Shaping a nanobody against bacterial inosine-5'-monophosphate dehydrogenase

The starting design is a nanobody of 113 residues that sits against a helical surface of bacterial inosine-5'-monophosphate dehydrogenase, touching it with all three of its CDR loops. All structures and binding changes here are computed, not measured in the lab.

Target sequence: MTVARILAEKGSSVITVSPDRTLDEAIHLLADKSIGAVVVTNADGTVAGIISERDIMRVLARHGGASFDERVSAHMTTKVVTCTRTATIEDVMETMTNGRFRHIPVCEEGKLVGMISIGDVVKRRIATVEAEHQAMRDYITMA

Starting design: QVQLQESGGGLVQPGGSLRLSCAASGTIFRANVLGWYRQAPGKERELVASILTTRSTEYAESVEGRFTISRDNVKNTLYLQMNSLKPEDTAMYYCRDFRSGSWGQGTQVTVSS

In silico complex, binder last:
């Protein structure tokens, strides 16, 4: 199973935020869309970074409620590990595990085309393992 | 303006459990971070757990795996389920609304061997 297939199943629209928006604006967007992270994009569509609900919660815990007015660019992760549509779910799982990432942007030729969460990957890995288990069970019982 | 009221504290033996509640009035919980803090005698108030959505939570290392924060947005109530309690968990526990900066009055948790 590839990233391309996951994006086809979940939809291709990507929710983004500008680096010059506030943490308050970012947290409202995350809450309104019920998503755990958002890609930060420059005006030209290139990836500037990624910021998550957990990032914002940690900032607020460390620096207090005044941090709501601070900029996304001040707190986003700028060294963003990305993948392409041709990556497998196993490749993405390994990347997420090794880097402790819960979200990976999908890019083609420097442009954002989607995002994959650990929930997306886990859901499909479980379905694959269950299908393999059922196929093996059917083989055994028919023999 | 947000008013917060904690309840559910008390005396418990080591290994026991308690569930703290924080009732909020005059707030909308959406797009906001809520947290539980504790303060032991002679120590500074420390963050124990925080929550944004029912899935987006953070815990102090000292309580991870033992405590669970949750929220009920219909009842405007924040919860802290505390399991496997230890004497070092003894403290006054406070809830906080991060947007307003408001604190509750606190509820005492005492773990006594």
């Amino acid at each position: 199973m590839t990233v391309a297939r996951i994006l086809a199943e979940k939809g291709s629209s990507v929710i983004t935020v500008s680096p010059d928006r506030t943490l308050d604006e970012a947290i409202h967007l995350l809450a309104d869309k019920s998503i755990g992270a958002v890609v930060v994009t420059n005006a030209d569509g290139t990836v500037a970074g990624i910021i998550s609900e957990r990032d914002i919660m940690r900032v607020l815990a460390r620096h207090g409620g005044a941090s709501f007015d601070e900029r996304v660019s001040a707190h986003m992760t700028t060294k963003v590990v990305t993948c392409t549509r041709t990556a497998t779910i196993e490749d993405v799982m390994e990347t997420m595990t090794n880097g402790r990432f819960r979200h990976i942007p999908v890019c083609e030729e420097g442009k954002l085309v989607g995002m994959i969460s650990i929930g997306d990957v886990v859901k499909r890995r479980i379905a694959t393992v269950e299908a393999e288990h059922q196929a093996m069970r059917d083989y055994i019982t028919m023999a | 303006q947000v008013q917060l009221q904690e309840s559910g504290g008390g005396l418990v033996q080591p290994g026991g459990s308690l569930r703290l509640s924080c009732a909020a009035s005059g707030t909308i919980f959406r797009a906001n971070v809520l947290g539980w803090y504790r303060q032991a005698p002679g120590k500074e108030r420390e963050l124990v757990a925080s929550i944004l959505t029912t899935r987006s939570t953070e815990y102090a290392e000292s309580v991870e795996g033992r405590f669970t924060i949750s929220r009920d947005n219909v009842k405007n109530t924040l919860y802290l389920q505390m399991n496997s309690l230890k004497p070092e968990d003894t403290a006054m526990y406070y809830c906080r609304d991060f947007r307003s900066g408001s604190w509750g009055q606190g509820t005492q948790v005492t773990v006594s061997s």

Numbering runs sequentially along each chain, without an antibody scheme. In the binder's CDR1, Arg30 forms a salt bridge with target Asp32, Ala31 rests on target His28, and Val33 lies against target Met57 and Leu60. Its CDR2 covers target Ile27, Glu53, Arg54, Met57 and Arg58. In CDR3, Phe98 meets target Leu60, while Arg99 reaches target Asp24 and Phe68.

Trial 1 makes the mutations Thr53Asn and Glu58Leu in the binder's CDR2. All told, the variant is predicted to bind more strongly than the starting design. Binder Thr53 only grazes target Glu53, and asparagine makes no lasting contact. Binder Glu58 lies against target Arg54, Met57 and Arg58, forming salt bridges with both arginines. Leucine gives up the bridges but keeps the packing, which suggests that nonpolar contact matters more here than charge, although neither mutation is tested alone. Both carry forward as the running best.

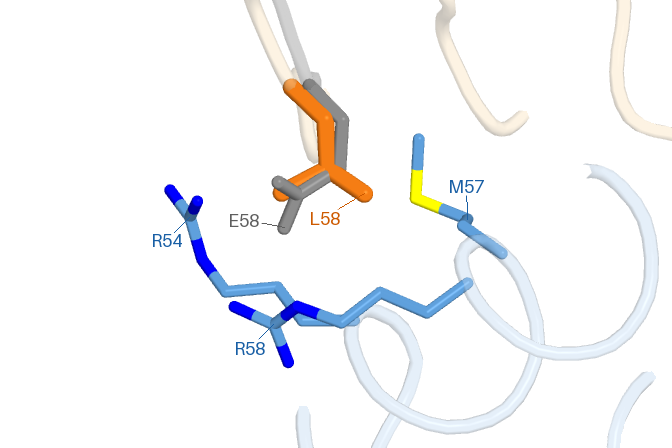
Glu58Leu, with the old side chain in gray, the new one in orange, and target Arg54, Met57 and Arg58 in blue. Here and below, any dashes link polar atoms that lie close in one sampled model; only those that persist from model to model count as bonds in the text.

Trial 2 sets Leu52Arg and Thr54Val against the running best: the variant is predicted to bind far more weakly, and no reliable pose emerges. Binder Leu52 nestles against target Ile27, Glu53 and Met57, a largely nonpolar spot that probably suits a long, charged arginine poorly. Valine also lacks the hydroxyl with which binder Thr54 can hydrogen bond to target Glu53.

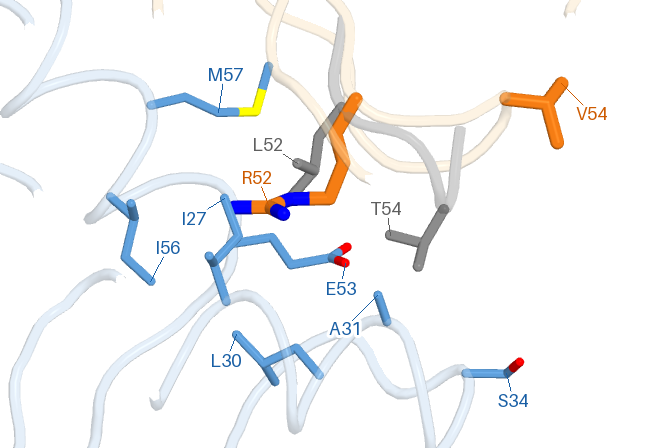
Leu52Arg and Thr54Val, overlaid on the earlier pose near target Ile27, Ala31, Glu53 and Met57.

Trial 3 brings in Arg30Tyr and Thr54Pro, and predicted binding improves. Binder Arg30 touches target Ala31 and pairs with target Asp32. Tyrosine lies against target His28 as well as Ala31, and hydrogen bonds to both the side chain and backbone of Asp32. Proline surrenders the threonine's contacts with target Ala31 and Glu53, but binder Asn53 now hydrogen bonds to that glutamate, and binder Ala31 gains contact with target Ile27. The aromatic ring, a stiffer loop, or both may be responsible. Both mutations join the running best.

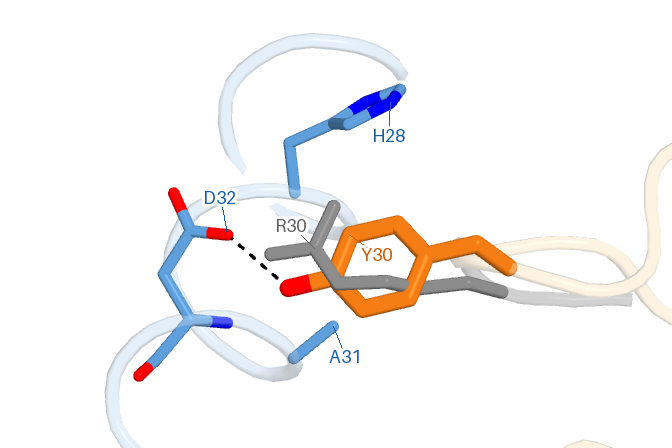
Arg30Tyr beside target His28, Ala31 and Asp32.

Trial 4 combines Arg55Ser and Arg99Pro. Modelled engagement of the target wanes sharply, leaving the variant's placement uncertain. Binder Arg55 only brushes target Arg54, whereas binder Arg99 forms a salt bridge with target Asp24 and leans on target Phe68. Proline cannot supply that charge and constrains the backbone, making it the likelier cause.

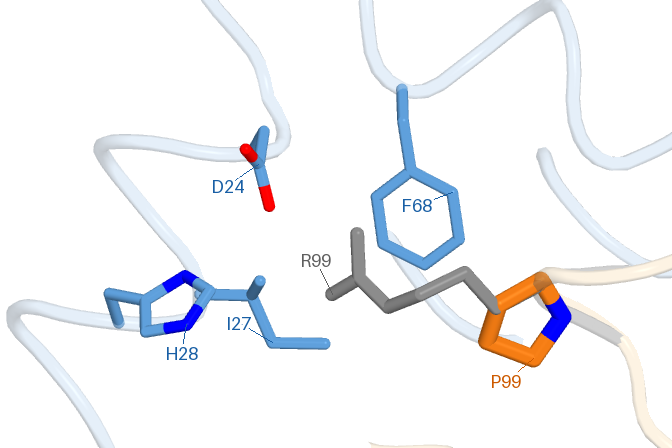
Arg99Pro, overlaid on the earlier pose near target Asp24 and Phe68.

Trial 5 introduces Thr57Tyr and Phe98Leu. Against the target, the variant is predicted to perform worse than the running best. Binder Thr57 makes a backbone hydrogen bond with target Arg54, while tyrosine merely skims target Arg54 and Met57. At binder position 98, leucine touches target Leu60 and Ala61 just as phenylalanine does. The lost bond may matter, as may the smaller side chain at 98.

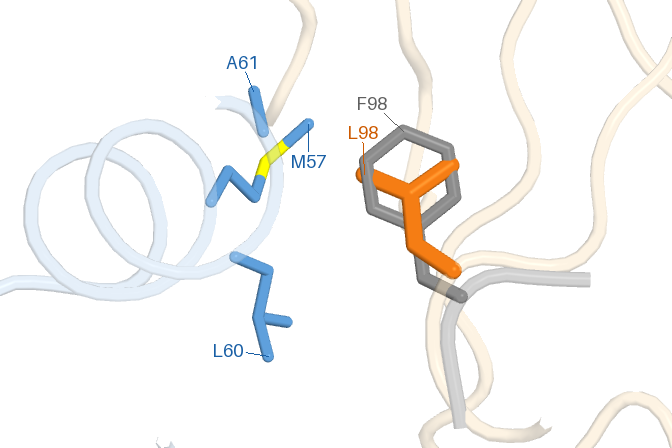
Phe98Leu beside target Met57, Leu60 and Ala61.

Trial 6 makes Arg55Asn and Ser56Ile. Overall, the variant is predicted to bind far more weakly and cannot be placed with confidence. Binder Arg55 has little contact to lose, but binder Ser56 sits against target Glu53 and hydrogen bonds to it. Isoleucine would put nonpolar bulk beside that carboxylate, a plausible reason for the drop.

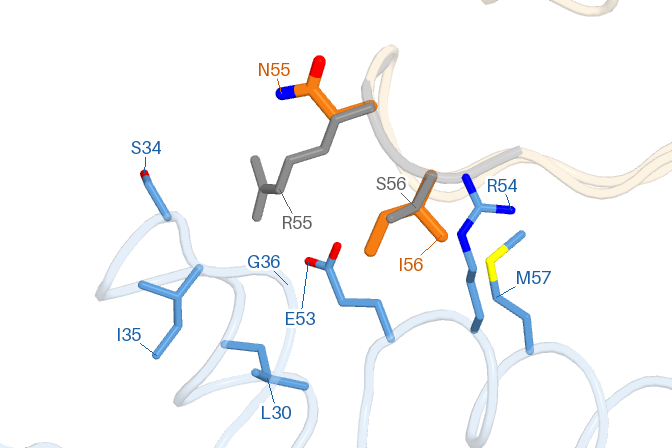
Ser56Ile and Arg55Asn, overlaid on the earlier pose near target Glu53 and Arg54.

Trial 7 compares Val33Gln and Leu52Lys with the running best: computed binding is much weaker, with no dependable pose. Between them, binder Val33 and Leu52 cover the hydrophobic target residues Ile27, Met57 and Leu60. Burying an amide and a charge there would probably strip them of water with little in return.

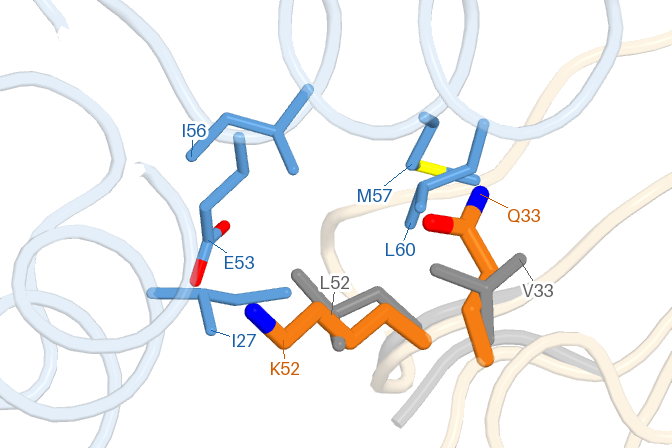
Leu52Lys and Val33Gln, overlaid on the earlier pose near target Ile27, Met57 and Leu60.

Trial 8 brings in Tyr30Asn and Phe98Trp, and predicted binding worsens greatly. The short asparagine keeps none of the tyrosine's hold on target His28, Ala31 and Asp32. Tryptophan retains contact with target Leu60 and Ala61 and adds target Gly64. The contacts therefore point to binder position 30, though a cost from the larger ring cannot be excluded.

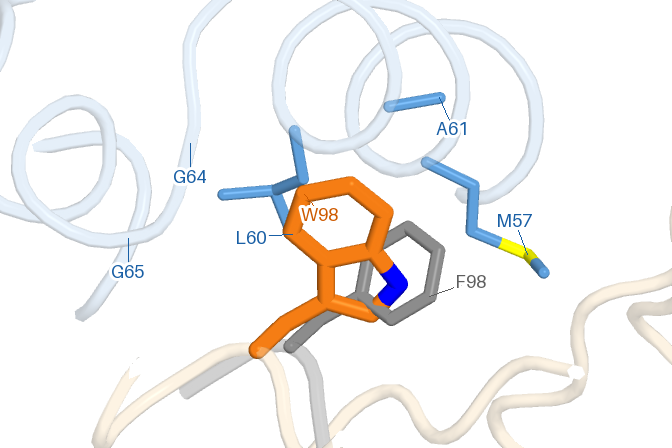
Phe98Trp beside target Leu60, Ala61 and Gly64.

Trial 9 combines Ser50Tyr and Asn53Asp. Modelled engagement falls steeply, and no convincing pose remains. Binder Ser50 lightly touches target Met57, and there may be no room for a ring. Binder Asn53 hydrogen bonds to target Glu53, so aspartate would bring two negative charges together.

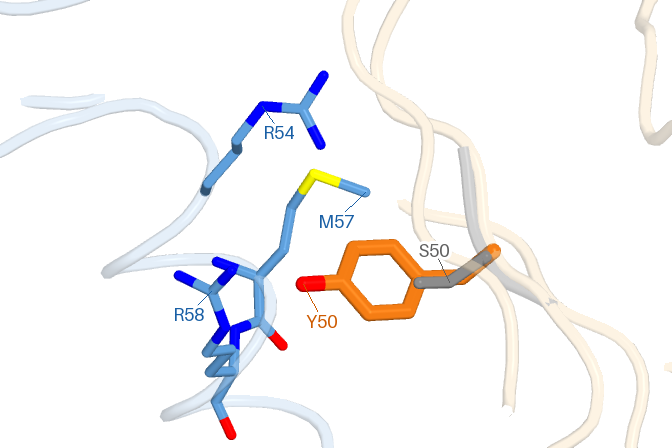
Ser50Tyr, overlaid on the earlier pose near target Arg54, Met57 and Arg58.

Trial 10 introduces Asn32Met and Leu58Phe. The variant is predicted to perform far worse than the running best, with its position unresolved. Binder Asn32 scarcely reaches target Phe68, while binder Leu58 fits against target Met57 and Arg58. A rigid ring may crowd that site, or methionine may disturb CDR1, but the contacts do not decide between these ideas.

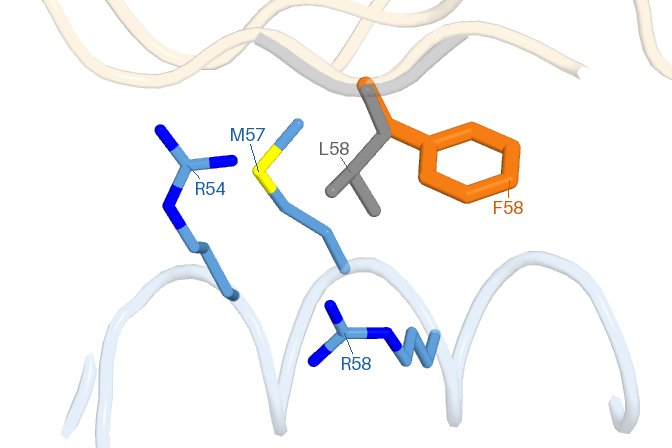
Leu58Phe, overlaid on the earlier pose near target Arg54, Met57 and Arg58.

Trial 11 makes Asn32Val and Ser50Val. All told, the variant is expected to bind far more weakly, and it has no trustworthy pose. Binder Asn32 and Ser50 only graze target Phe68 and Met57, respectively, so lost contacts do not explain this. Branched valines might alter the loops' shape.

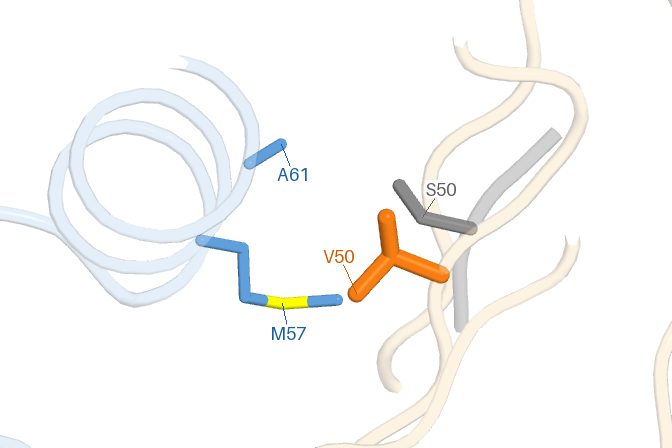
Ser50Val beside target Met57 and Ala61.

Trial 12 sets Tyr30Thr and Arg55Tyr against the running best: predicted binding is weaker. Threonine loses the tyrosine's contacts with target His28, Ala31 and Asp32, while binder position 55 only brushes target Arg54 before and after. As in trial 8, a short side chain at binder position 30 seems unable to span the gap.

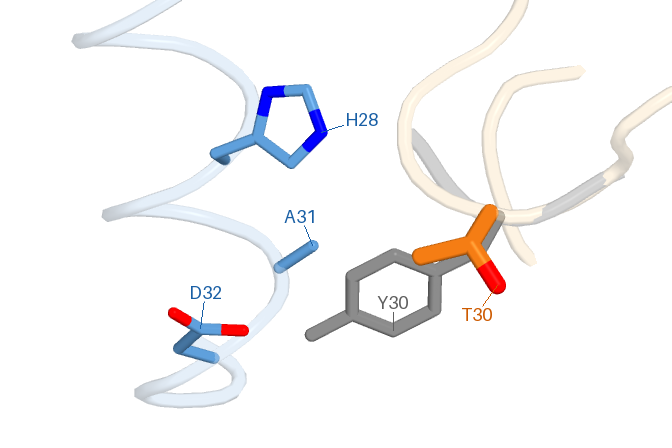
Tyr30Thr beside target His28, Ala31 and Asp32.

Trial 13 brings in Arg55Lys and Leu58Arg, and computed binding worsens severely, with no settled pose. Lysine preserves the charge at a marginal contact. Replacing binder Leu58, however, swaps its nonpolar contact for a positive charge near target Arg54 and Arg58, so repulsion is a likely explanation.

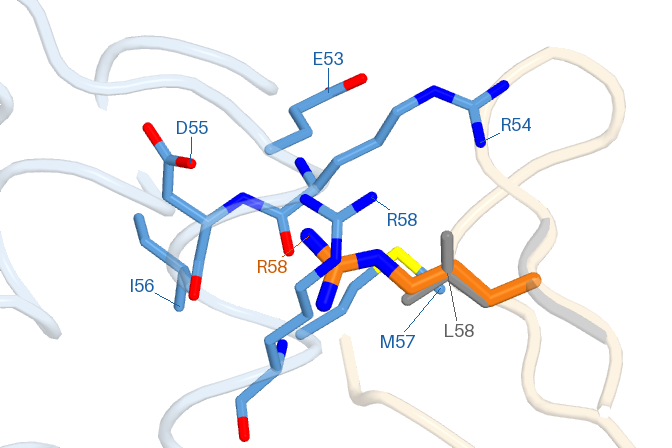
Leu58Arg, overlaid on the earlier pose near target Arg54, Met57 and Arg58.

Trial 14 combines Ser50Gly and Leu58Ile. Modelled engagement of the target wanes. Glycine, like serine, hardly meets target Met57, and isoleucine keeps the leucine's contacts with target Met57 and Arg58 while adding target Arg54. The contacts leave the decline unexplained, though glycine's flexibility or isoleucine's different branching could contribute.

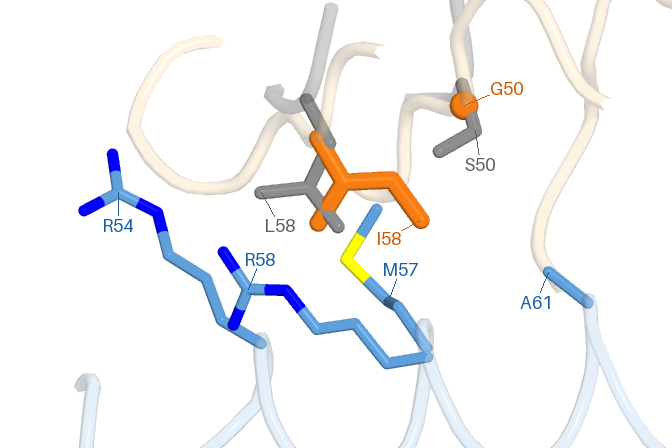
Leu58Ile and Ser50Gly beside target Arg54, Met57, Arg58 and Ala61.

Trial 15 introduces Arg55Lys and Phe98Leu. The variant is predicted to perform worse than the running best. Lysine loses the faint contact with target Arg54. Leucine stays against target Leu60 and Ala61 and adds a hydrogen bond between its backbone and that of target Gly65, while binder Tyr37 gains one to the backbone of target Ala61. These gains do not account for a decline. Both variants carrying Phe98Leu fall behind, hinting that the ring is useful, but neither isolates it.

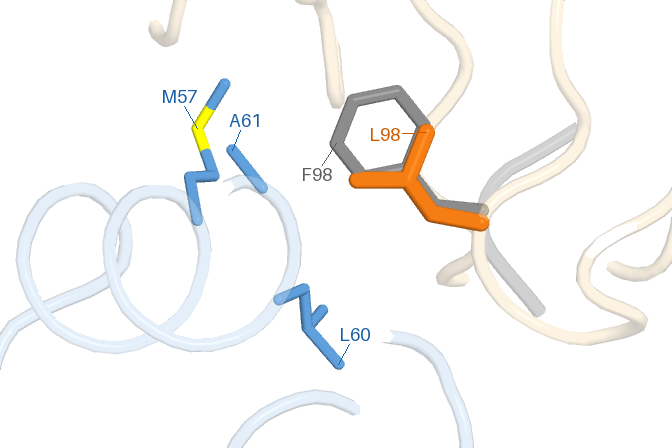
Phe98Leu with target Met57, Leu60 and Ala61.

The best design overall is the one from trial 3, carrying Arg30Tyr, Thr53Asn, Thr54Pro and Glu58Leu. It is predicted to bind far better than the starting design, although its modelled interface is only moderately confident.

Final design: QVQLQESGGGLVQPGGSLRLSCAASGTIFYANVLGWYRQAPGKERELVASILNPRSTLYAESVEGRFTISRDNVKNTLYLQMNSLKPEDTAMYYCRDFRSGSWGQGTQVTVSS

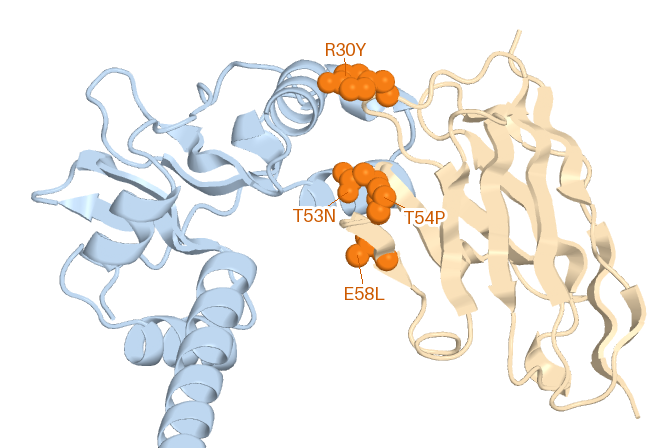
The whole final complex, with the target in pale blue, the binder in pale orange, and side chains that differ from the start as orange spheres.

The predictions favor a binder that covers target Ile27, Met57, Leu60 and Ala61 with well-fitted nonpolar side chains, here binder Val33, Leu52, Leu58 and Phe98. Around that center they favor matched polar partners: an aromatic hydrogen bond donor at binder position 30 for target His28 and Asp32, small neutral donors at binder positions 53 and 56 for target Glu53, binder Thr57 with its backbone bond to target Arg54, and a positive charge at binder position 99 for target Asp24.

Because the mutations come in pairs, each preference is an inference. With that caution, the predictions argue against charged or polar groups at binder positions 33 and 52, short side chains at 30, an acid at 53, added bulk at 50 or 56, arginine or a ring at 58, and proline at 99. They also favor keeping binder Asn32 and Ser50, since every variant that alters either fares worse, however lightly these residues touch the target.